Researcher: The target is a TnsA endonuclease N-terminal domain-containing protein from a Gammaproteobacteria bacterium: MASKFHQSFFHPNNPKKYVGKGSIKMRSSWETTFAMFCDNDPNVLEWASESIRIPYFNPLTRKKTTYVPDFLVRYKDARGKEVVELVEIKPYKQSVFEGRQNQKQKEVVAVNHAKWKAAQMFCKAKGIQFRVVTEKELYRK

The starting design is a 93-residue minibinder: EEEEEDETERERRAREREEKRMMLAAAAHHYYRTHGPNSKEELIQYQLQVYGLFGEKDLKEIEKELRKLDKKELERKMRRYFRKQFRKLDREQ

Backbone model:
């Protein structure tokens, strides 16, 4: 069973699967949930939290900075194939331009798109997959 | 009694709903990415973990009921659970 020390630190039941460095800090309940399933799922072979730093250009500040995606996971997929995936977990409304969005909401989406474009390029160069996980996962069959 | 909710209380509930939606999304991602080839026992343990996260009671009794189901029935039950929980959170929006 995964650790109950949310908010600040996550303590895995299977620490050998964790390949990140140092303590494991969680910044949200859904990140803790994702980590709990990585730790417990026998099809997850290795995982790390906030392990990859990716440079990108922030279109609002007009400065180069870094993006740290939520998780890096090596796992066996539903067909038994080994996959390495860089994962960002984000509410859908912060991932697309749509509907009635005020200026601040549009700015959040614009920054996210800049981050994810850089992450897609990084992942392509490394031969790994990049995925943004939203609540749309709940509609899969 | 519930004439009008406190604005702070409404904001708190909205944050809690968003958190639960994203917890469901994280759980569903793992389920649909990794659990397809799992054994019946692995599916039961996964489903109990999800139920515990969302506050279901009497997990030992639920486990007994899950053990009566075949693998396809377990998968169908888990999909229905995700949809049910999401609809509940969506309606409270």
């Amino acid at each position: 069973m995964a650790s109950k020390f949310h908010q600040s630190f996550f303590h895995p039941n299977n620490p050998k699967k964790y390949v990140g460095k140092g303590s494991i800090k969680m910044r949200s309940s859904w990140e803790t949930t994702f980590a709990m399933f990585c730790d417990n799922d026998p099809n997850v072979l290795e995982w790390a939290s906030e392990s990859i730093r990716i440079p990108y250009f922030n279109p609002l500040t007009r400065k180069k900075t870094t993006y740290v995606p939520d998780f890096l996971v090596r796992y066996k997929d539903a067909r038994g194939k080994e996959v390495v995936e860089l994962v960002e977990i984000k509410p859908y409304k912060q991932s697309v331009f749509e509907g009635r969005q005020n200026q601040k909401q549009k700015e959040v989406v614009a920054v996210n798109h800049a981050k994810w474009k850089a992450a897609q390029m990084f992942c392509k160069a490394k031969g790994i997959q990049f995925r943004v996980v939203t609540e749309k996962e709940l509609y899969r069959k | 009694e519930e004439e009008e909710e406190d604005e702070t209380e409404r904001e708190r509930r909205a944050r809690e709903r968003e958190e639960k939606r994203m917890m469901l999304a994280a759980a569903a991602h793992h389920y649909y990415r990794t659990h397809g080839p799992n054994s019946k026992e692995e599916l039961i343990q996964y489903q109990l973990q999800v139920y515990g996260l969302f506050g279901e009671k009497d997990l030992k009794e639920i486990e007994k009921e899950l053990r009566k189901l075949d693998k396809k029935e377990l998968e169908r039950k888990m999909r229905r659970y995700f949809r049910k929980q999401f609809r509940k959170l969506d309606r409270e929006q």

How does it sit?

Modeller: Its first helix lies across target Trp30, Phe34 and Phe37, reaching Asp41 and Tyr75. Its second helix also covers target Phe37, and its fourth meets target Leu138 and Tyr139. These structures, and every effect on binding, come from computation rather than experiment.

Researcher: Binder Glu1, in a loop, has no steady contact, while Phe86 in the fourth helix touches target Glu135, Leu138 and Tyr139. Does Glu1 to Gln with Phe86 to Leu retain, exceed or fall short of the starting binding?

Modeller: It is predicted to exceed it, and becomes the running best. Leu86 keeps target Leu138 and Tyr139, and Gln1 stays uninvolved. A smaller hydrophobe may suit that patch, though neither edit is isolated.

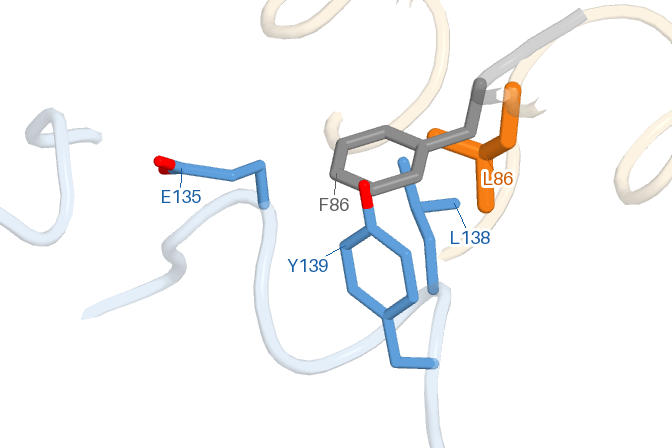
Phe86 to Leu, with the old side chain gray, the new one orange, and target Glu135, Leu138 and Tyr139 blue. Throughout, dashed lines are the polar contacts of just the one model drawn; a bond that most other predictions lack is treated as absent in the text.

Researcher: In the first helix, Glu19 touches target Trp30, and Ala26 target Thr33 and Phe34. True or false: Glu19 to Lys with Ala26 to Thr binds less tightly than the running best.

Modeller: True, as modelled. Lys19 adds target Ser29, and Thr26 meets target Trp30, Phe34 and Ile89. A hydroxyl may be unwelcome in that greasy pocket, or the charge reversal may cost something.

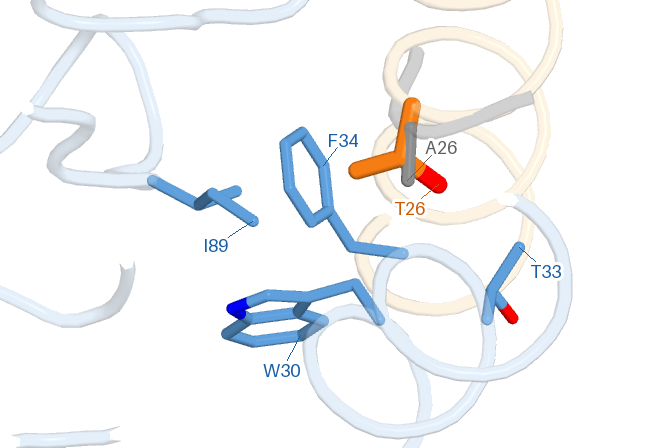
Ala26 to Thr among target Trp30, Thr33, Phe34 and Ile89.

Researcher: On the same helix, Arg15 and Arg33 lie near like charges, target Lys4 and Arg131 respectively. Should Arg15 to Tyr with Arg33 to Met be considered a gain-of-binding design?

Modeller: No, predicted binding falls sharply. Tyr15 rests on target Phe5 and Met33 on target Val73 and Tyr75, while binder Gln49 leaves target Phe37. Relieving repulsion ought to help, so the contacts explain this poorly.

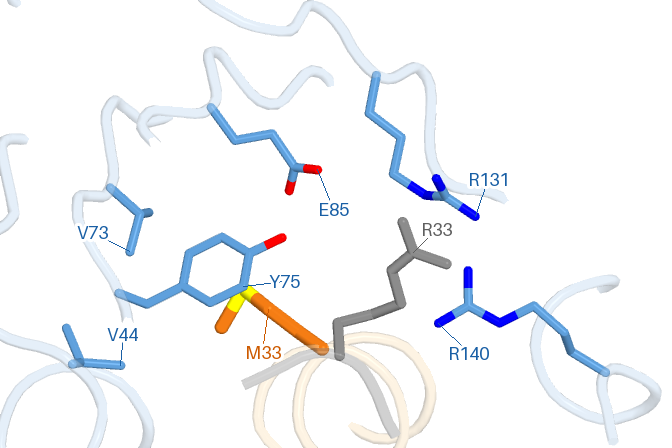
Arg33 to Met near target Val73, Tyr75, Glu85 and Arg131.

Researcher: Still in the first helix, Arg21 touches target Glu135, Met23 meets target Ser29 and Trp30, and Pro37 grazes target Ala78. Would dropping the design with Arg21 to Met, Met23 to Lys and Pro37 to Val mean missing a better binder?

Modeller: Yes, it is predicted to bind better, so all three carry forward. Met21 adds target Leu138, Lys23 adds target Thr33, and Val37 settles against target Ala78. The extra packing probably adds up.

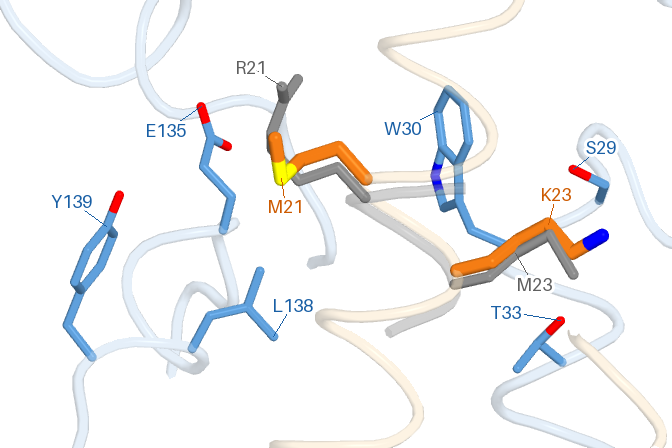
Met23 to Lys and Arg21 to Met with target Trp30, Thr33, Glu135 and Leu138.

Researcher: Binder Glu18 touches target Pro91 and forms a salt bridge with target Lys93. Met22 sits among target Trp30, Ile89, Lys90 and Pro91, and Ala25 skims the stretch around target Glu135. Do Glu18 to Phe, Met22 to Ile and Ala25 to Asn improve recognition?

Modeller: No, predicted recognition is far worse. The binder cannot be placed reliably, so there are no new contacts to interpret. Losing both the salt bridge and methionine's flexibility could contribute.

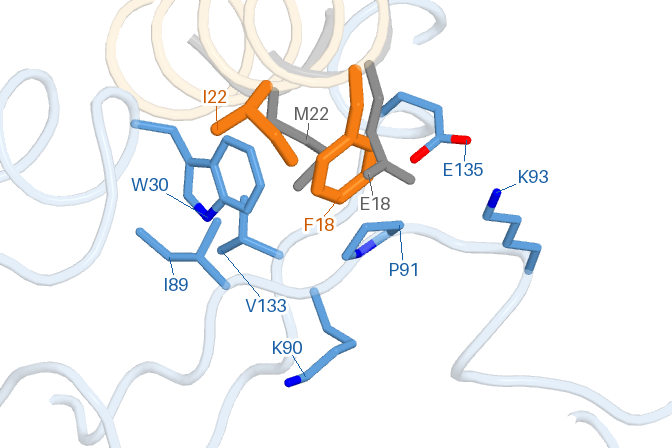
Met22 to Ile and Glu18 to Phe, overlaid on the earlier pose, with target Trp30, Ile89, Pro91 and Lys93.

Researcher: Beside that same Glu18, binder Glu19 lies against target Ser29 and hydrogen-bonds to it. Is Glu18 to Met with Glu19 to Asp worth synthesizing for tighter binding?

Modeller: No, it is expected to bind worse. Asp19 keeps the hydrogen bond and Met18 keeps target Pro91, but the bridge to target Lys93 disappears, a plausible cause.

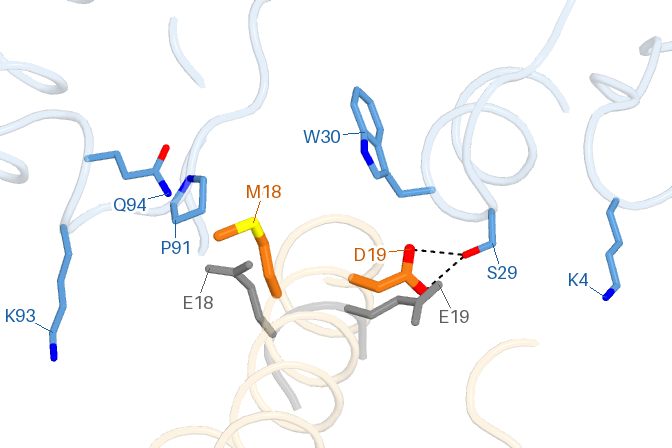
Glu19 to Asp and Glu18 to Met beside target Ser29, Trp30, Pro91 and Lys93.

Researcher: Further along, Ala28 only brushes target Glu137 and Leu138. Does Ala28 to Trp, with Glu18 to Trp at the salt bridge, match, exceed or fall short of the running best?

Modeller: It falls far short in the prediction. Trp28 lies on both residues and hydrogen-bonds to the backbone of target Glu137, but Trp18 trades its old partners for target Glu135, and binder Glu19 releases target Ser29. The bulky rings may unseat the helix.

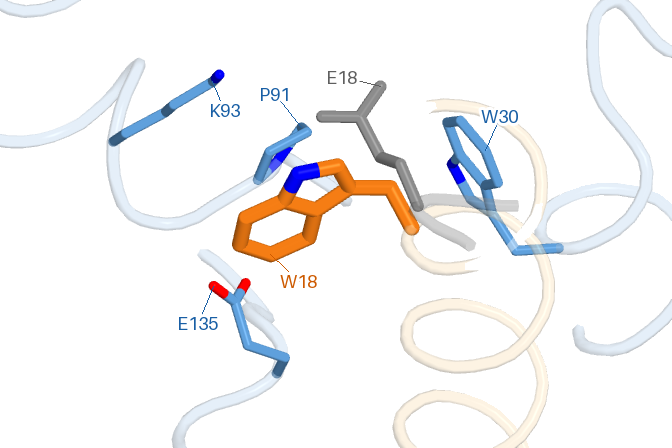
Glu18 to Trp with target Trp30, Pro91, Lys93 and Glu135.

Researcher: Binder Met21 touches target Glu135 and Leu138. True or false: Met21 to Val, with Ala28 to Val at that lightly touching position, weakens binding.

Modeller: False; computed binding is roughly equal, and the running best stands. Val21 swaps target Leu138 for Pro91, while Val28 covers target Glu137 and Leu138. Packing seems merely redistributed.

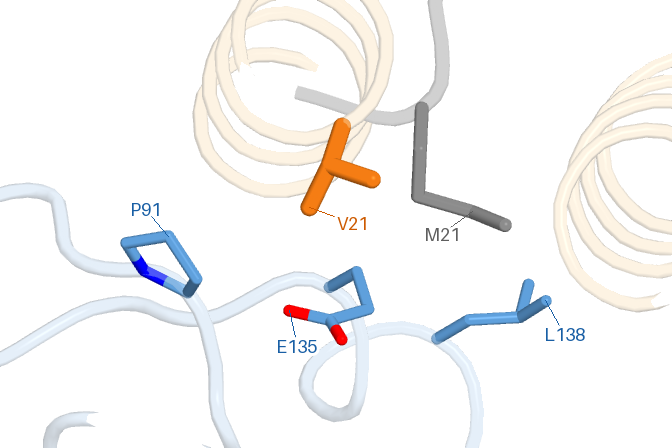
Met21 to Val near target Pro91, Glu135 and Leu138.

Researcher: Late in the first helix, Tyr32 touches target Arg140 and Lys141, bonding to the former's backbone, and Gly36 grazes target Ala78. Does Tyr32 to Arg with Gly36 to Ala count as a gain of binding?

Modeller: Yes, a predicted gain, and both carry forward. Arg32 keeps the backbone bond and adds another, plus a salt bridge, with target Glu137. Ala36 rests on target Ala78. Charge pairing and alanine's preference for helices could both help.

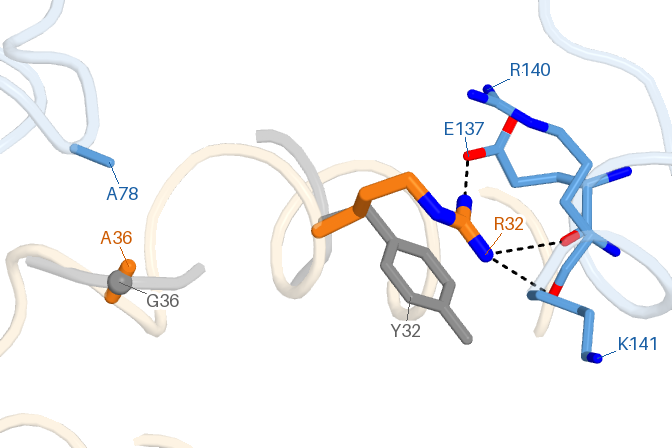
Tyr32 to Arg and Gly36 to Ala with target Ala78, Glu137, Arg140 and Lys141.

Researcher: Binder Arg33 now lies on target Tyr75 and pairs with target Glu85. Glu42, in the second helix, meets target Pro42 and bonds to target Asn43, and Leu86 covers target Leu138 and Tyr139. Would I miss a better binder by skipping Arg33 to Gln, Glu42 to Lys and Leu86 to Val?

Modeller: No, drop it; modelled binding declines steeply. Gln33 hydrogen-bonds to both partners but cannot form the salt bridge, Lys42 loses its bond, and Val86 keeps its contacts. The lost polar interactions are plausible culprits.

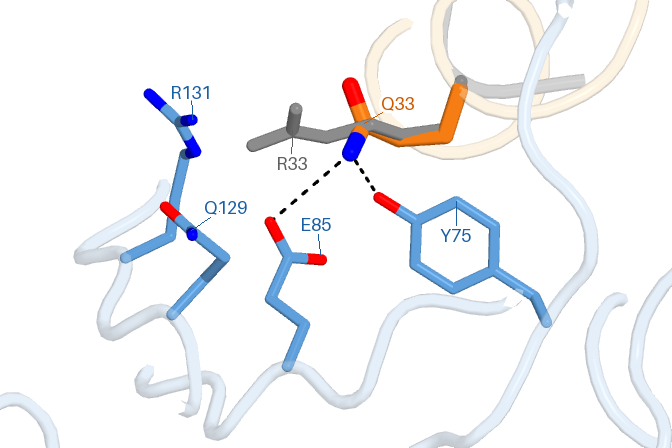
Arg33 to Gln beside target Tyr75, Glu85 and Arg131.

Researcher: Binder His29 hydrogen-bonds to target Glu85 and touches target Arg131, Val133 and Glu137. Asn38, in the following loop, bonds to target Asp41. Does His29 to Ala with Asn38 to Met confer improved recognition?

Modeller: Yes, predicted recognition improves, making this the running best. Both hydrogen bonds go: Ala29 keeps only target Val133 and Glu137, and Met38 hardly reaches the target. Binder Ala25 gains target Leu138 and Arg33 gains target Phe34, so the helix may seat better.

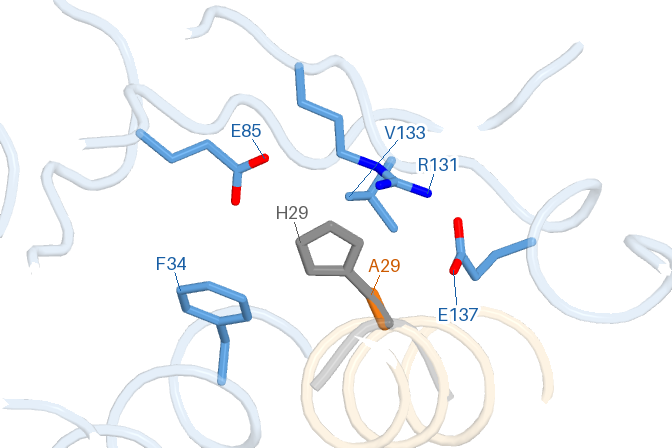
His29 to Ala among target Glu85, Arg131, Val133 and Glu137.

Researcher: Binder Met21 and Ala25 share target Leu138, and Arg33 still pairs with target Glu85. For tighter binding, is it worth making Met21 to Gln, Ala25 to Met and Arg33 to Leu?

Modeller: Probably not; predicted binding looks unchanged, so none is kept. Gln21 nearly loses contact, and Leu33 meets target Val73 and Tyr75 without a salt bridge. Met25 spreads from target Ile89 to Glu135, perhaps compensating.

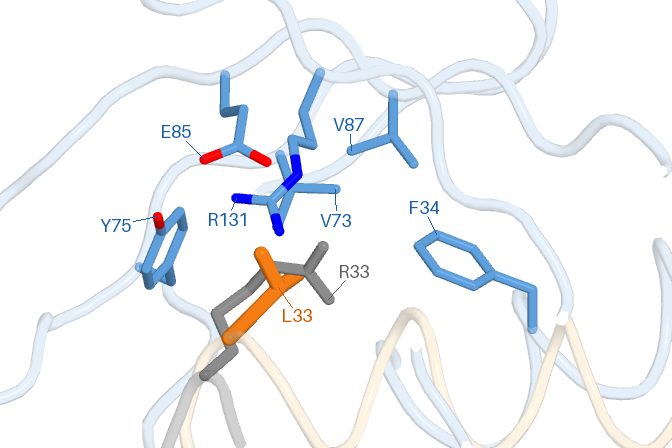
Arg33 to Leu near target Phe34, Val73, Tyr75 and Glu85.

Researcher: Binder Met22 spans target Trp30 to Glu135, Lys23 touches target Ser29 and Trp30, and His30 lies on target Phe37 while bonding to target Asp41. Do Met22 to Ile, Lys23 to His and His30 to Met retain, exceed or fall short of the running best's binding?

Modeller: They are predicted to fall far short. Ile22 loses target Trp30, His23 meets target Trp30 and Glu31, and Met30 abandons its partners for target Val44, Val73 and Tyr75. Isoleucine may lack the reach, and methionine cannot replace histidine's hydrogen bond.

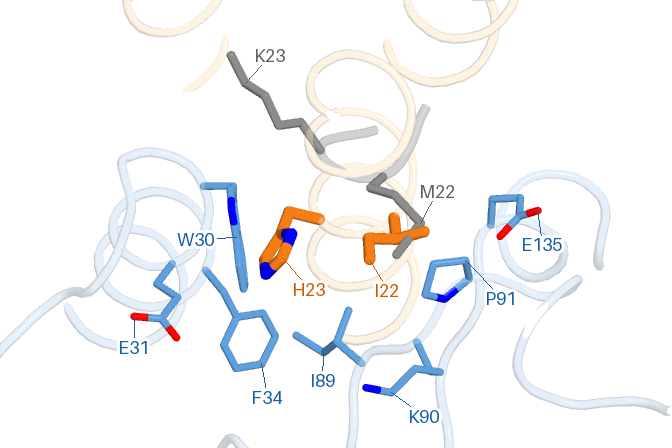
Met22 to Ile and Lys23 to His with target Trp30, Glu31, Ile89 and Pro91.

Researcher: Binder Glu42 still meets target Pro42 and Asn43, and Leu86 target Leu138 and Tyr139. True or false: Glu42 to Gln with Leu86 to Ala binds less tightly.

Modeller: False; modelled binding is about equal, leaving the running best in place. Both keep their partners. Position 42 apparently needs no negative charge for its hydrogen bond, and position 86 little bulk.

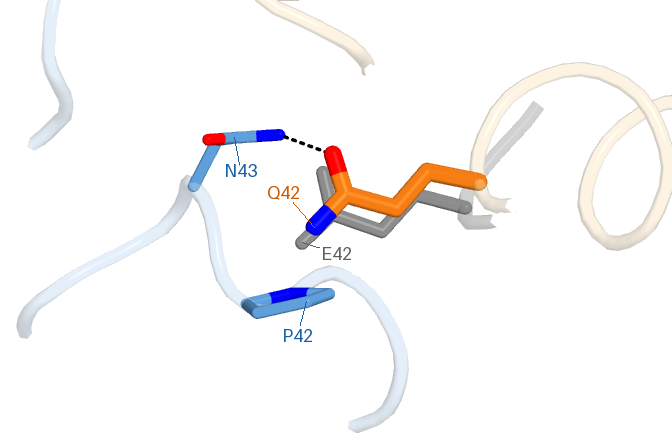
Glu42 to Gln beside target Pro42 and Asn43.

Researcher: Binder Thr34 bonds to target Asp41 and touches target Asn43 and Tyr75, while Met38 skims the first two. Should Thr34 to Trp with Met38 to His be considered a gain?

Modeller: No, it loses a great deal of predicted binding. His38 hydrogen-bonds to target Asp41 and Asn43, but Trp34 gives up nearly all of threonine's contacts. The site probably suits a small polar side chain.

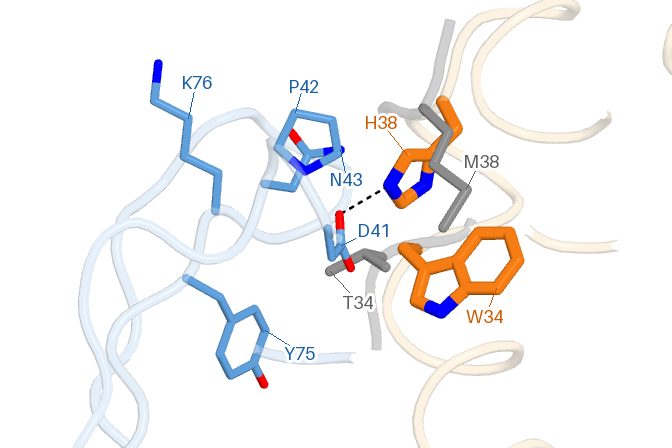
Thr34 to Trp and Met38 to His with target Asp41, Asn43 and Tyr75.

Researcher: Binder Ala27 touches target Phe37, and Ala29 target Val133 and Glu137. Would leaving out Ala27 to Ile with Ala29 to Phe cost me a better binder?

Modeller: No, it is computed to bind about the same and isn't kept. Ile27 adds target Thr33, and Phe29 adds target Phe34, Val87 and Arg131. Binder Arg32 and Thr34 lose some packing, which may cancel the benefit.

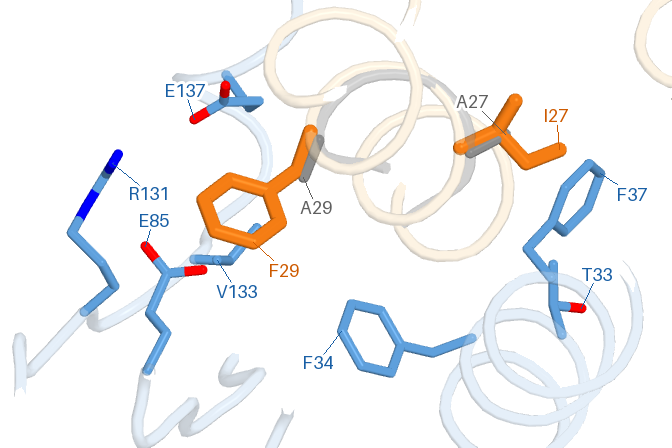
Ala29 to Phe and Ala27 to Ile among target Thr33, Phe34, Phe37 and Val133.

Researcher: Binder Ala26 touches target Phe34, and Tyr46 in the second helix touches target Phe37. Does Ala26 to Ile with Tyr46 to Phe improve recognition?

Modeller: Yes, modelled recognition improves, and both carry forward. Ile26 reaches target Trp30, Thr33, Phe34, Phe37 and Ile89, while Phe46 keeps its partner. A fully nonpolar side chain likely fills this pocket better than threonine, though neither is tested alone.

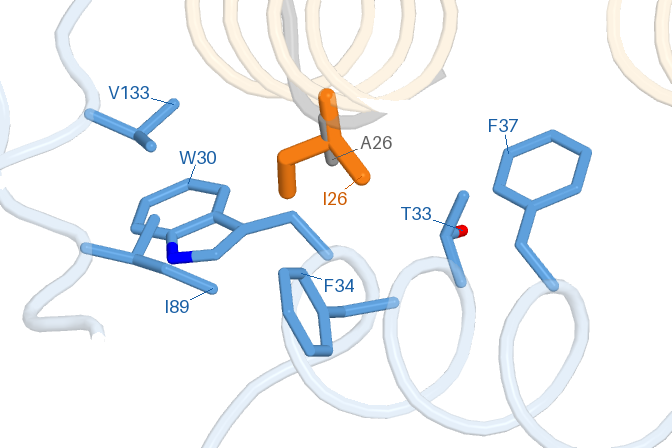
Ala26 to Ile among target Trp30, Thr33, Phe34, Phe37 and Ile89.

Researcher: Binder Leu24 touches target Leu138, Ala29 target Glu137, and Leu53, in the second helix, target Met36 and Phe37. Are Leu24 to Lys, Ala29 to Tyr and Leu53 to Ile worth synthesizing together for tighter binding?

Modeller: No, expected binding is far worse. Lys24 keeps its contact and Tyr29 bonds to target Glu85, but Ile53 loses target Met36. Binder His30 also loses target Asp41, and Arg32 its salt bridge. Tyrosine might displace its neighbours, though the tolerated phenylalanine argues against bulk alone.

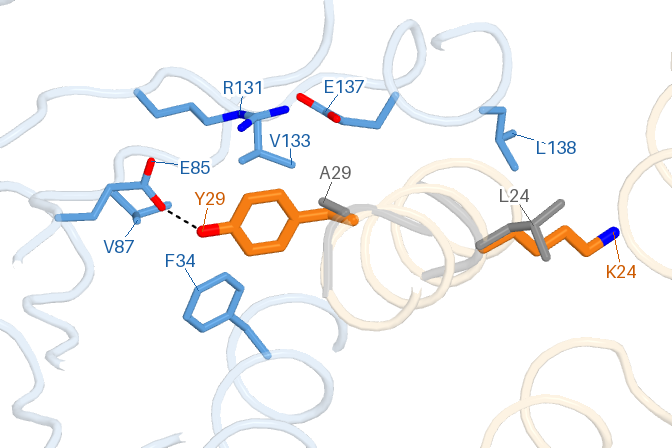
Ala29 to Tyr and Leu24 to Lys with target Phe34, Glu85, Glu137 and Leu138.

Researcher: Which design is best overall?

Modeller: The one that adds Ile26 and Phe46 to binder Gln1, Met21, Lys23, Ala29, Arg32, Ala36, Val37, Met38 and Leu86. Its interface is confidently modelled, and it is predicted to bind far better than the start: QEEEEDETERERRAREREEKMMKLAIAAAHYRRTHAVMSKEELIQFQLQVYGLFGEKDLKEIEKELRKLDKKELERKMRRYFRKQLRKLDREQ

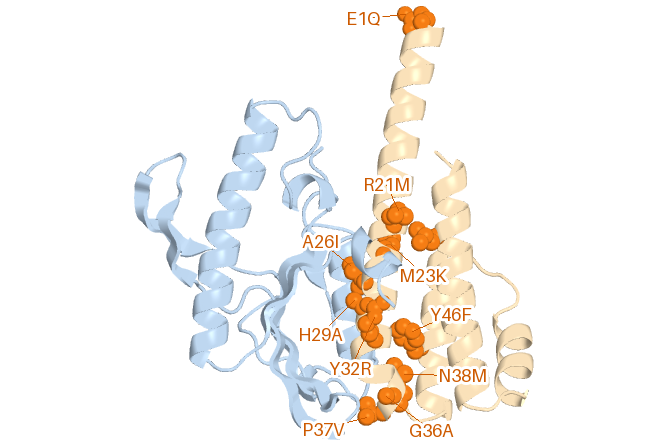
The final complex, with the target pale blue, the binder pale orange and the changed side chains as orange spheres.

Researcher: What does this target want from a binder?

Modeller: The predictions favor a hydrophobic centre, although grouped edits make each preference an inference. That means flexible Met22 between target Trp30 and Pro91, nonpolar Ile26 against target Phe34, and binder Phe46, Val50 and Leu53 around target Phe37. Binder Met21, Leu24 and Leu86 cover a second patch at target Leu138.

Around that centre they favor partners for the target's acids: binder His30 and a small Thr34 for Asp41, binder Arg32 for Glu137, and binder Arg33 for Glu85, though other packing may offset losing that last pair. Alanine suffices at binder position 29.

They disfavor designs with hydrophobic replacements for binder Glu18, isoleucine at 22, threonine at 26, tyrosine at 29, methionine at 30 or tryptophan at 34. New contacts seem to help little when they displace those already holding the helix.